User: The target is a bacterial PIN domain-containing protein.

Target sequence: MAFYLLDTGILIHIVRASALAVEIENKYSLSKPPNISLTSIISKAEILSFSVQRNWGDKNNEKLKDILRHIPIVDINYDKIIQKYAEIAAYSIGKHPTIKLPPGESASNLKDNDIWIASTASVLNAKLLTLDKDFLSLDKVFVDVVYIPQIPNK

Starting binder sequence: DREERKEFFAAFIKLIVITRSGPDEEERDEQLEWVFDRLEEYIEYERDNSTDPDSREILDKFEEYVDLLRNAGPKDDEEFEEAFEEFLER

The predicted pose of the binder on its target:
């Protein structure tokens, strides 16, 4: 049983009802008690932008609206999340006062939006379900990352 | 198992506290109702799937905290957090 924070890529697959979305539901039971699926306000903004960029029609937009009605959207304007953002941002450039990057590693590929999403998952003790391997630099340091590769290992 | 339940319940409490701090009263109330409904569903699911007497004691305590949370206002967050911390120590 777990809290899952679904990032933008996961939401896009769910809207499209892709084979990967089916595999994820079968493996993690995102829609079944006692598991709780959430998303970030940042991911809502990103998928709405993606809808505009891809000129989604009514079918996809209604599916998105339905999904967002059933998955709570966590805002970022909370002191605990803002403070976690400051921590993870400093860590990602090697300037955290006590938590050091592994030798030869950098989280410099993380964008500001990614740090907000990770901060939300960290504060909630949620598992971050993502297709983006850039989050792995935070795994077991600030957040439990459930990385879903789009090309399965043989 | 007892510790995993406490951690999972703590995540709901954090979500409630964060949601209560939200600026939009209408969206806040709607999301709070969703969070409380999921919390009650979690408690019911655990009651149906647990036979451990220790688990029933913890779930009874969780229901007591759900009642406190539903009746609490934002000014009551300190009292709620103190009660939850006391529960964690038991």
């Amino acid at each position: 049983m777990a809290f899952y924070l679904l990032d933008t890529g996961i939401l896009i697959h769910i809207v499209r009802a892709s084979a990967l979305a089916v595999e994820i539901e079968n493996k993690y039971s995102l829609s079944k008690p006692p598991n709780i699926s959430l998303t970030s306000i940042i991911s809502k903004a990103e998928i709405l932008s993606f809808s505009v960029q891809r000129n989604w029609g009514d079918k996809n937009n209604e599916k998105l609206k339905d999904i967002l009605r059933h998955i709570p959207i966590v805002d970022i304007n909370y002191d605990k999340i803002i403070q976690k953002y400051a921590e993870i941002a400093a860590y990602s450039i090697g300037k955290h006062p006590t938590i050091k990057l592994p030798p030869g590693e950098s989280a410099s590929n993380l964008k500001d939006n990614d740090i907000w999403i990770a901060s939300t998952a960290s504060v909630l003790n949620a598992k971050l379900l993502t297709l983006d391997k850039d989050f792995l630099s935070l795994d077991k340091v600030f957040v439990d990352v459930v990385y879903i590769p789009q090309i399965p290992n043989k | 198992d007892r510790e995993e339940r406490k951690e999972f319940f703590a995540a709901f409490i954090k979500l409630i506290v964060i949601t209560r701090s939200g600026p939009d009263e209408e969206e806040r109330d709607e999301q709070l109702e969703w969070v409380f409904d999921r919390l009650e569903e979690y408690i019911e699911y655990e009651r149906d799937n647990s036979t451990d007497p220790d688990s029933r004691e913890i779930l009874d305590k969780f229901e007591e905290y759900v009642d406190l949370l539903r009746n609490a206002g934002p000014k009551d967050d300190e009292e709620f957090e103190e009660a939850f911390e006391e529960f964690l120590e038991r």

Advisor: All structures and binding effects here are computed, not measured, and may be mistaken.

User: The first trial changes binder Arg38 to Tyr and Glu46 to Ala. Arg38 rests on target Ile36, and Glu46 grazes target Met1. Is binding tightened or loosened?

Advisor: Loosened, by the look of the prediction. The binder cannot be placed reliably, so no contacts explain the result, and neither substitution can be blamed alone. The starting design remains the running best.

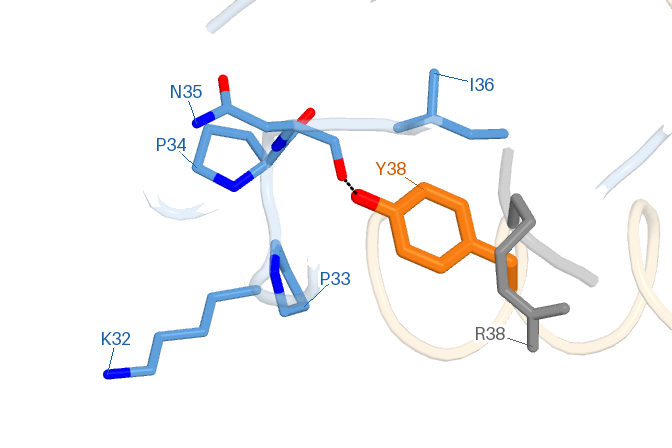
Binder Arg38 to Tyr, with the old side chain gray, the new one orange, and target residues including Pro34 and Ile36 blue. Only one of the repeated predictions is pictured each time, with dashes for its possible hydrogen bonds; the text counts only contacts that most of the models share.

User: Binder Ile18 touches target Tyr78 and Leu124, with a backbone hydrogen bond to Tyr78, while binder Trp34 lies against target Ile36 and Pro72. Do Ile18 to Ala and Trp34 to Ile cost any binding?

Advisor: No, predicted binding gains greatly, and this becomes the running best. Ala18 keeps only the Tyr78 packing, and Ile34 fits against target Arg69, Ile71 and Pro72. Binder Arg5 reaches target Met1, binder Val35 meets Pro72, and binder Arg38 hydrogen-bonds to the target's His70 backbone. Less bulk may let both helices settle closer, though the credit cannot be divided.

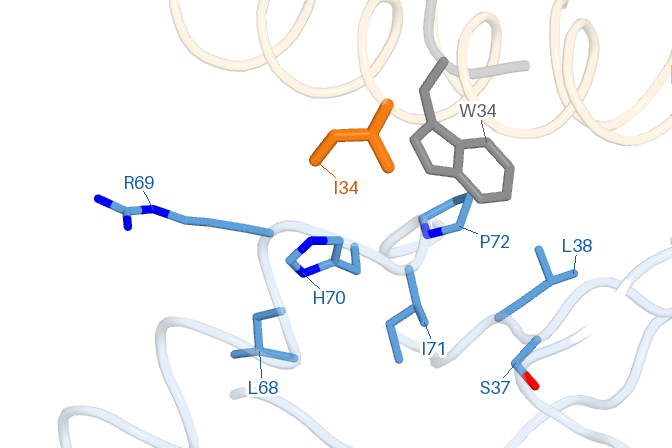
Binder Trp34 to Ile, with target Arg69, His70, Ile71 and Pro72.

User: Binder Ala18 now sits on target Tyr78, and binder Val35 on target Pro72. Is Ala18 to Val with Val35 to Leu bad news for binding?

Advisor: Yes, it is predicted to be bad news, so both are dropped. Val18 adds target Asp75, but Leu35 only brushes Pro72, and binder Leu15 and Arg38 lose target Phe3 and Ile36, respectively. One or both larger side chains may nudge the helices out of place.

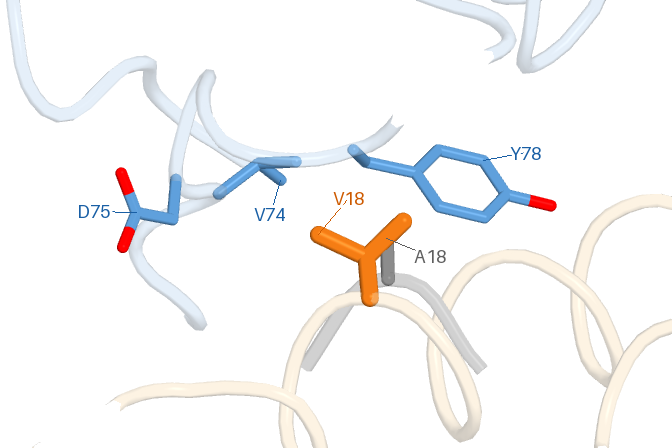
Binder Ala18 to Val, with target Val74, Asp75 and Tyr78.

User: Binder Ala11 nestles against target Phe3 and Leu124, and binder Glu46 skims target Met1 and Pro34. With Ala11 to Asn and Glu46 to Leu, does binding tighten or loosen?

Advisor: It loosens in the model, and the running best stands. Asn11 keeps Phe3 and hydrogen-bonds to target Asn125 but leaves Leu124, while Leu46 hardly reaches Met1. A larger, polar amide may suit this hydrophobic spot poorly, though Leu46 could also contribute.

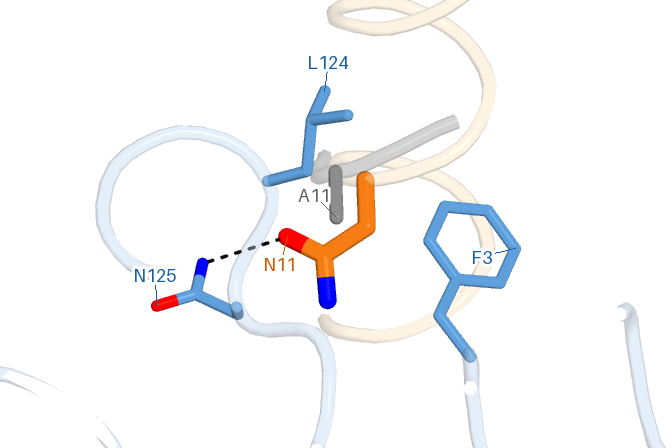
Binder Ala11 to Asn, with target Phe3, Leu124 and Asn125.

User: Binder Ser21, at the end of the first helix, lightly touches target Asn77 and Tyr78. Does Ser21 to Leu cost anything?

Advisor: No cost; predicted binding is about the same, and the running best keeps serine. Leu21 leans on Tyr78 and makes a backbone hydrogen bond to Asn77. Extra hydrophobic surface seems to buy little at this edge of the interface.

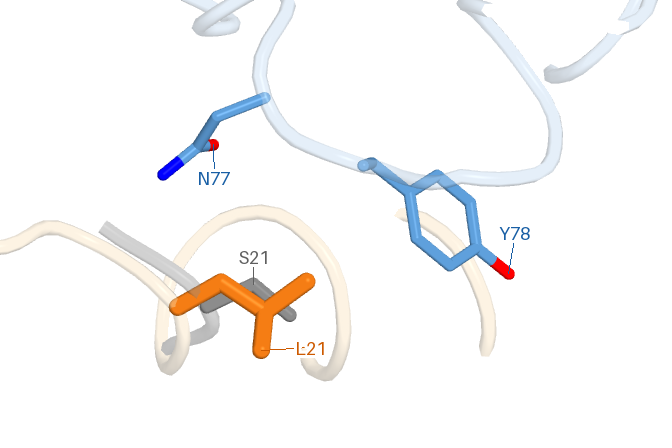
Binder Ser21 to Leu, with target Asn77 and Tyr78.

User: Binder Ile34, in the second helix, contacts target Arg69, Ile71 and Pro72. Is Ile34 to Phe bad news?

Advisor: Yes, very bad news for predicted binding, so isoleucine stays. Phe34 touches target His70 and Pro72 but gives up Arg69 and Ile71. Binder Arg38 also loses Pro72 and its hydrogen bond to the His70 backbone. An aromatic ring probably fits this stretch less well than a compact branched chain, which agrees with the earlier gain when tryptophan was replaced.

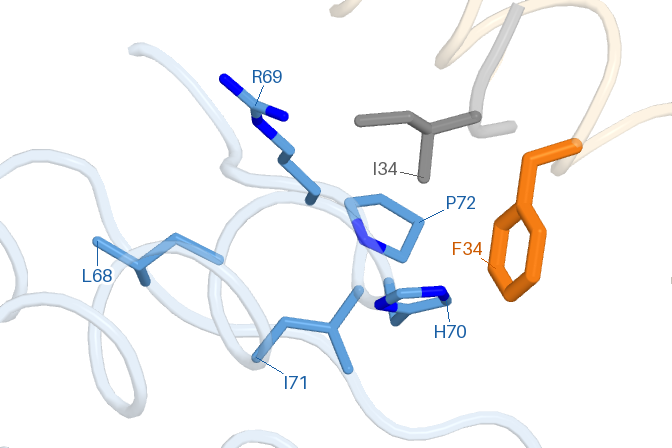
Binder Ile34 to Phe, with target Arg69, His70, Ile71 and Pro72.

User: Binder Phe12 covers target Phe3 and Ile36. Binder Arg38 lies along target Ile36 and Pro72 and bonds to the His70 backbone. With Phe12 to Leu and Arg38 to Leu, is binding tighter or looser?

Advisor: Looser, as computed, and neither is kept. Both leucines miss Ile36, leaving Leu12 on Phe3 and Leu38 on Pro72. Leucine has less reach than either original and no side-chain hydrogen-bond donor, so either substitution could account for the loss.

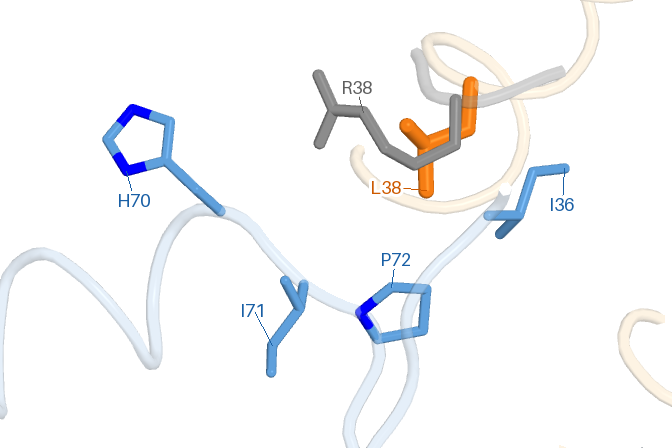
Binder Arg38 to Leu, with target Ile36, His70 and Pro72.

User: Binder Gly22, in the loop after the first helix, scarcely meets target Asp75. Does Gly22 to Ser cost any binding?

Advisor: No, it gains predicted binding and joins the running best. Ser22 hydrogen-bonds to Asp75, and binder Pro23 comes to rest on target Asn77. A hydroxyl is a good partner for a carboxylate, and replacing flexible glycine may also steady the loop.

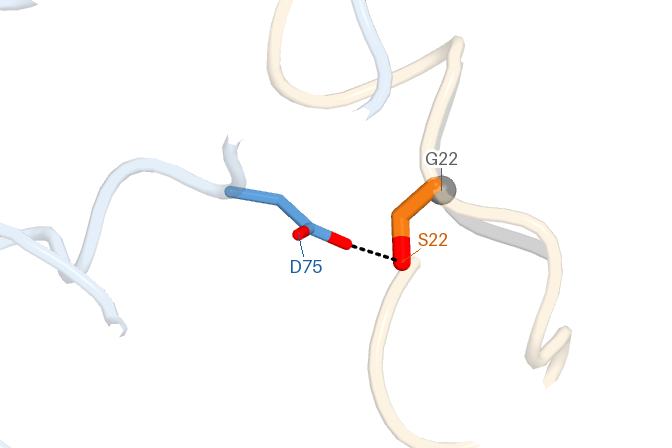
Binder Gly22 to Ser, with target Asp75.

User: Binder Ser21 now makes a backbone hydrogen bond to target Asn77. Is Ser21 to Ala bad news?

Advisor: Yes, modelled binding weakens, so serine stays. Ala21 keeps that bond, so its own contacts do not explain the result. Binder Lys14 does come close to target Lys80, and repulsion between their positive charges might play a part.

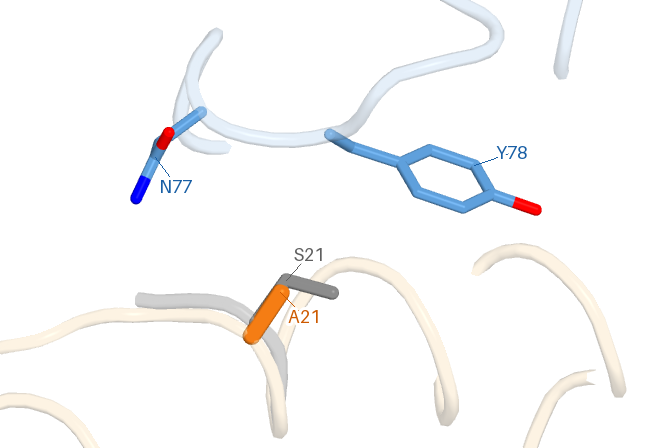
Binder Ser21 to Ala, with target Asn77 and Tyr78.

User: Binder Ala11 touches target Phe3, and binder Ser21 has its backbone bond to target Asn77. Do Ala11 to Phe and Ser21 to Ala together tighten or loosen binding?

Advisor: They loosen it greatly in the prediction, and both are discarded. Phe11 spreads over target Phe3, Ile36, Leu38 and Leu124, while Ala21 trades Asn77 for target Tyr78. Binder Phe8 loses target Ala2, and binder Phe12 loses Phe3. The new ring may displace its neighbours, though Ser21 to Ala is already unfavorable alone.

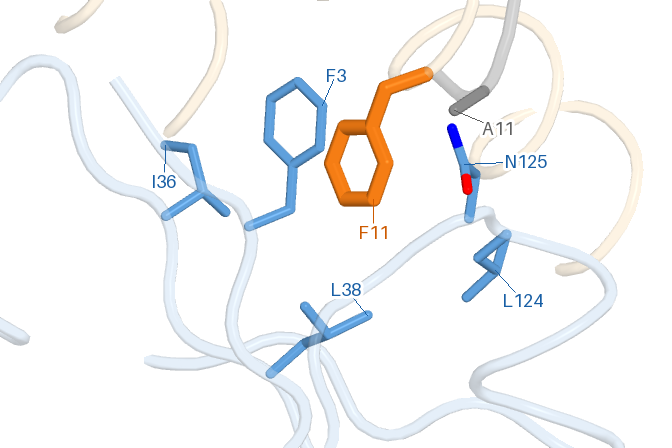
Binder Ala11 to Phe, with target Phe3, Ile36, Leu38 and Leu124.

User: Binder Lys14 only brushes target Tyr78, Val123 and Leu124. Does Lys14 to Glu carry a cost?

Advisor: Yes, predicted binding drops, and lysine is retained. Glu14 presses against all three, forms a salt bridge with target Lys80 and hydrogen-bonds to Tyr78. However, binder Glu81 loses its own hydrogen bond to Tyr78. The two glutamates may compete for the same partners, and stripping water from a carboxylate could cost more than the new contacts return.

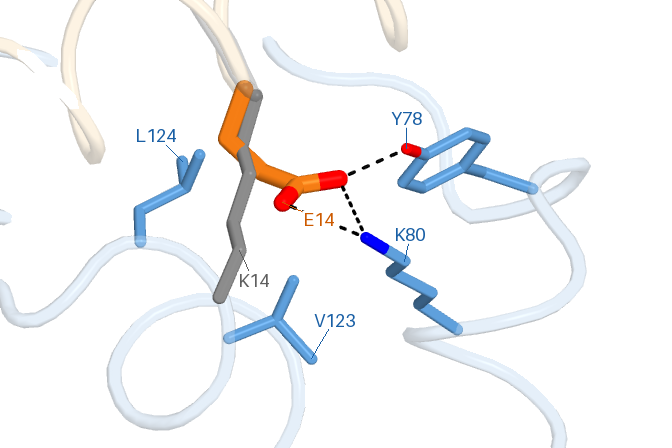
Binder Lys14 to Glu, with target Tyr78, Lys80, Val123 and Leu124.

User: Binder Phe8 lies across target Met1, Ala2 and Phe3. Binder Gln31 touches target Ile73 and hydrogen-bonds to its backbone. Is Phe8 to Tyr with Gln31 to Asn bad news?

Advisor: Yes, computed binding falls sharply, so the running best is unchanged. Tyr8 bonds to the Met1 backbone but leaves Phe3, as does binder Leu15. Asn31 loses the Ile73 hydrogen bond, plausibly because it is one carbon shorter. This trial alone cannot apportion the damage.

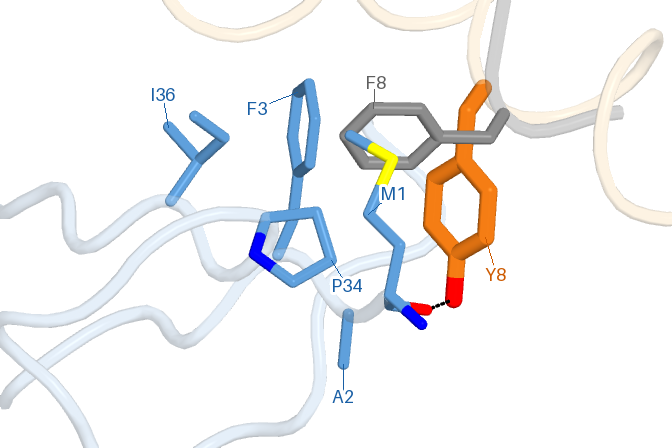
Binder Phe8 to Tyr, with target Met1, Ala2 and Phe3.

User: With binder Phe8 to Tyr alone, starting from the same contacts with target Met1, Ala2 and Phe3, is binding tightened or loosened?

Advisor: Loosened, going by the prediction, so phenylalanine stays. Tyr8 keeps all three contacts and bonds to the Met1 backbone, but binder Arg5 loses Met1. The hydroxyl may disturb the packing around the target's amino terminus. The loss is smaller than with the pair, suggesting that shortening binder Gln31 adds harm.

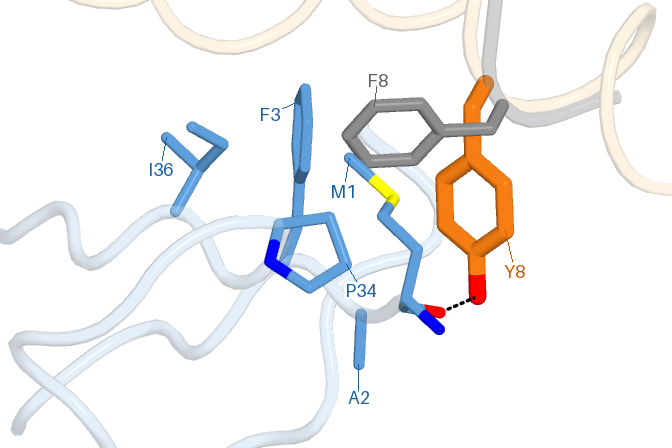
Binder Phe8 to Tyr, with target Met1, Ala2, Phe3, Pro34 and Ile36.

User: Binder Ala11 still rests on target Phe3. Does Ala11 to Phe by itself cost anything?

Advisor: Yes, a great deal of predicted binding is lost, and alanine stays. Phe11 contacts target Phe3, Leu38 and Leu124, while binder Leu15 loses both Phe3 and Leu124. The ring apparently takes space that its neighbours already use well. Together with the asparagine trial, this points to a position that needs a small side chain.

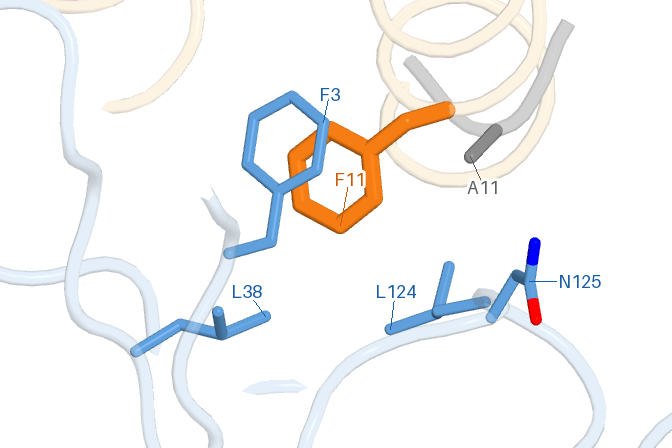
Binder Ala11 to Phe, with target Phe3, Leu38 and Leu124.

User: Binder Lys14 grazes target Tyr78, Val123 and Leu124, and binder Val17 leans on Tyr78. Is Lys14 to Glu with Val17 to His bad news?

Advisor: Yes, binding is expected to weaken, and neither is carried forward. His17 still touches Tyr78. Glu14 again bonds to target Tyr78 and Lys80, binder Glu81 again loses its Tyr78 bond, and binder Ile34 slips off target Arg69. The same competition between glutamates may be at work, and histidine does not rescue it.

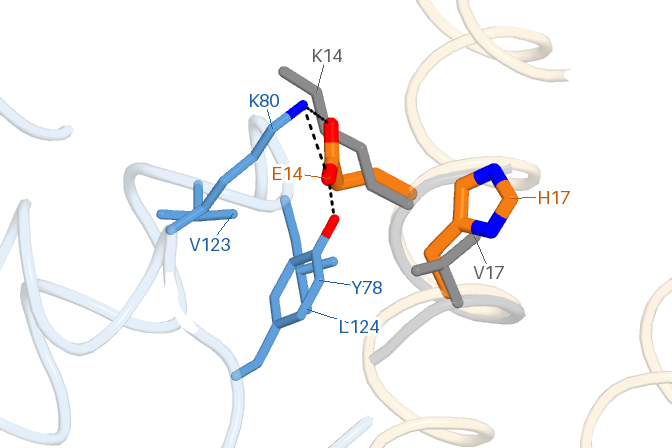
Binder Lys14 to Glu and Val17 to His, with target Tyr78, Lys80, Val123 and Leu124.

User: Which design is best overall?

Advisor: The binder carrying Ile18 to Ala, Trp34 to Ile and Gly22 to Ser. It is predicted to bind far better than the starting design, with a confidently modelled interface.

Final sequence: DREERKEFFAAFIKLIVATRSSPDEEERDEQLEIVFDRLEEYIEYERDNSTDPDSREILDKFEEYVDLLRNAGPKDDEEFEEAFEEFLER

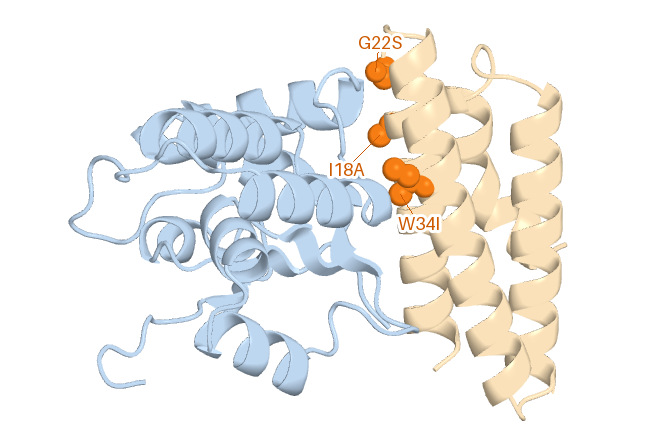
The whole final complex, with the target pale blue, the binder pale orange and the side chains that differ from the start as orange spheres.

User: What does this target want from a binder?

Advisor: The predictions favor a closely fitted hydrophobic face on the binder's first helix. Phe8, Phe12 and Leu15 surround a small Ala11, and together they cover target Phe3, Ile36, Leu38 and Leu124. Further along, binder Val17 and a small Ala18 meet target Tyr78.

On the second helix, they favor compact, branched Ile34 and Val35 against target Pro72. These are flanked by binder Gln31 and Arg38, polar side chains long enough to reach the target backbone at Ile73 and His70. Binder Tyr42 and Tyr45 cover target Pro34, though neither is varied here. At the polar edge, binder Ser22 offers a hydroxyl to target Asp75, and binder Glu81 pairs with target Tyr78 and Lys80.

In the binder, the predictions disfavor aromatic rings at positions 11 and 34, tyrosine at 8, glutamate at 14 and alanine at 21. A substitution that adds contacts of its own often fares worse when its neighbours lose theirs.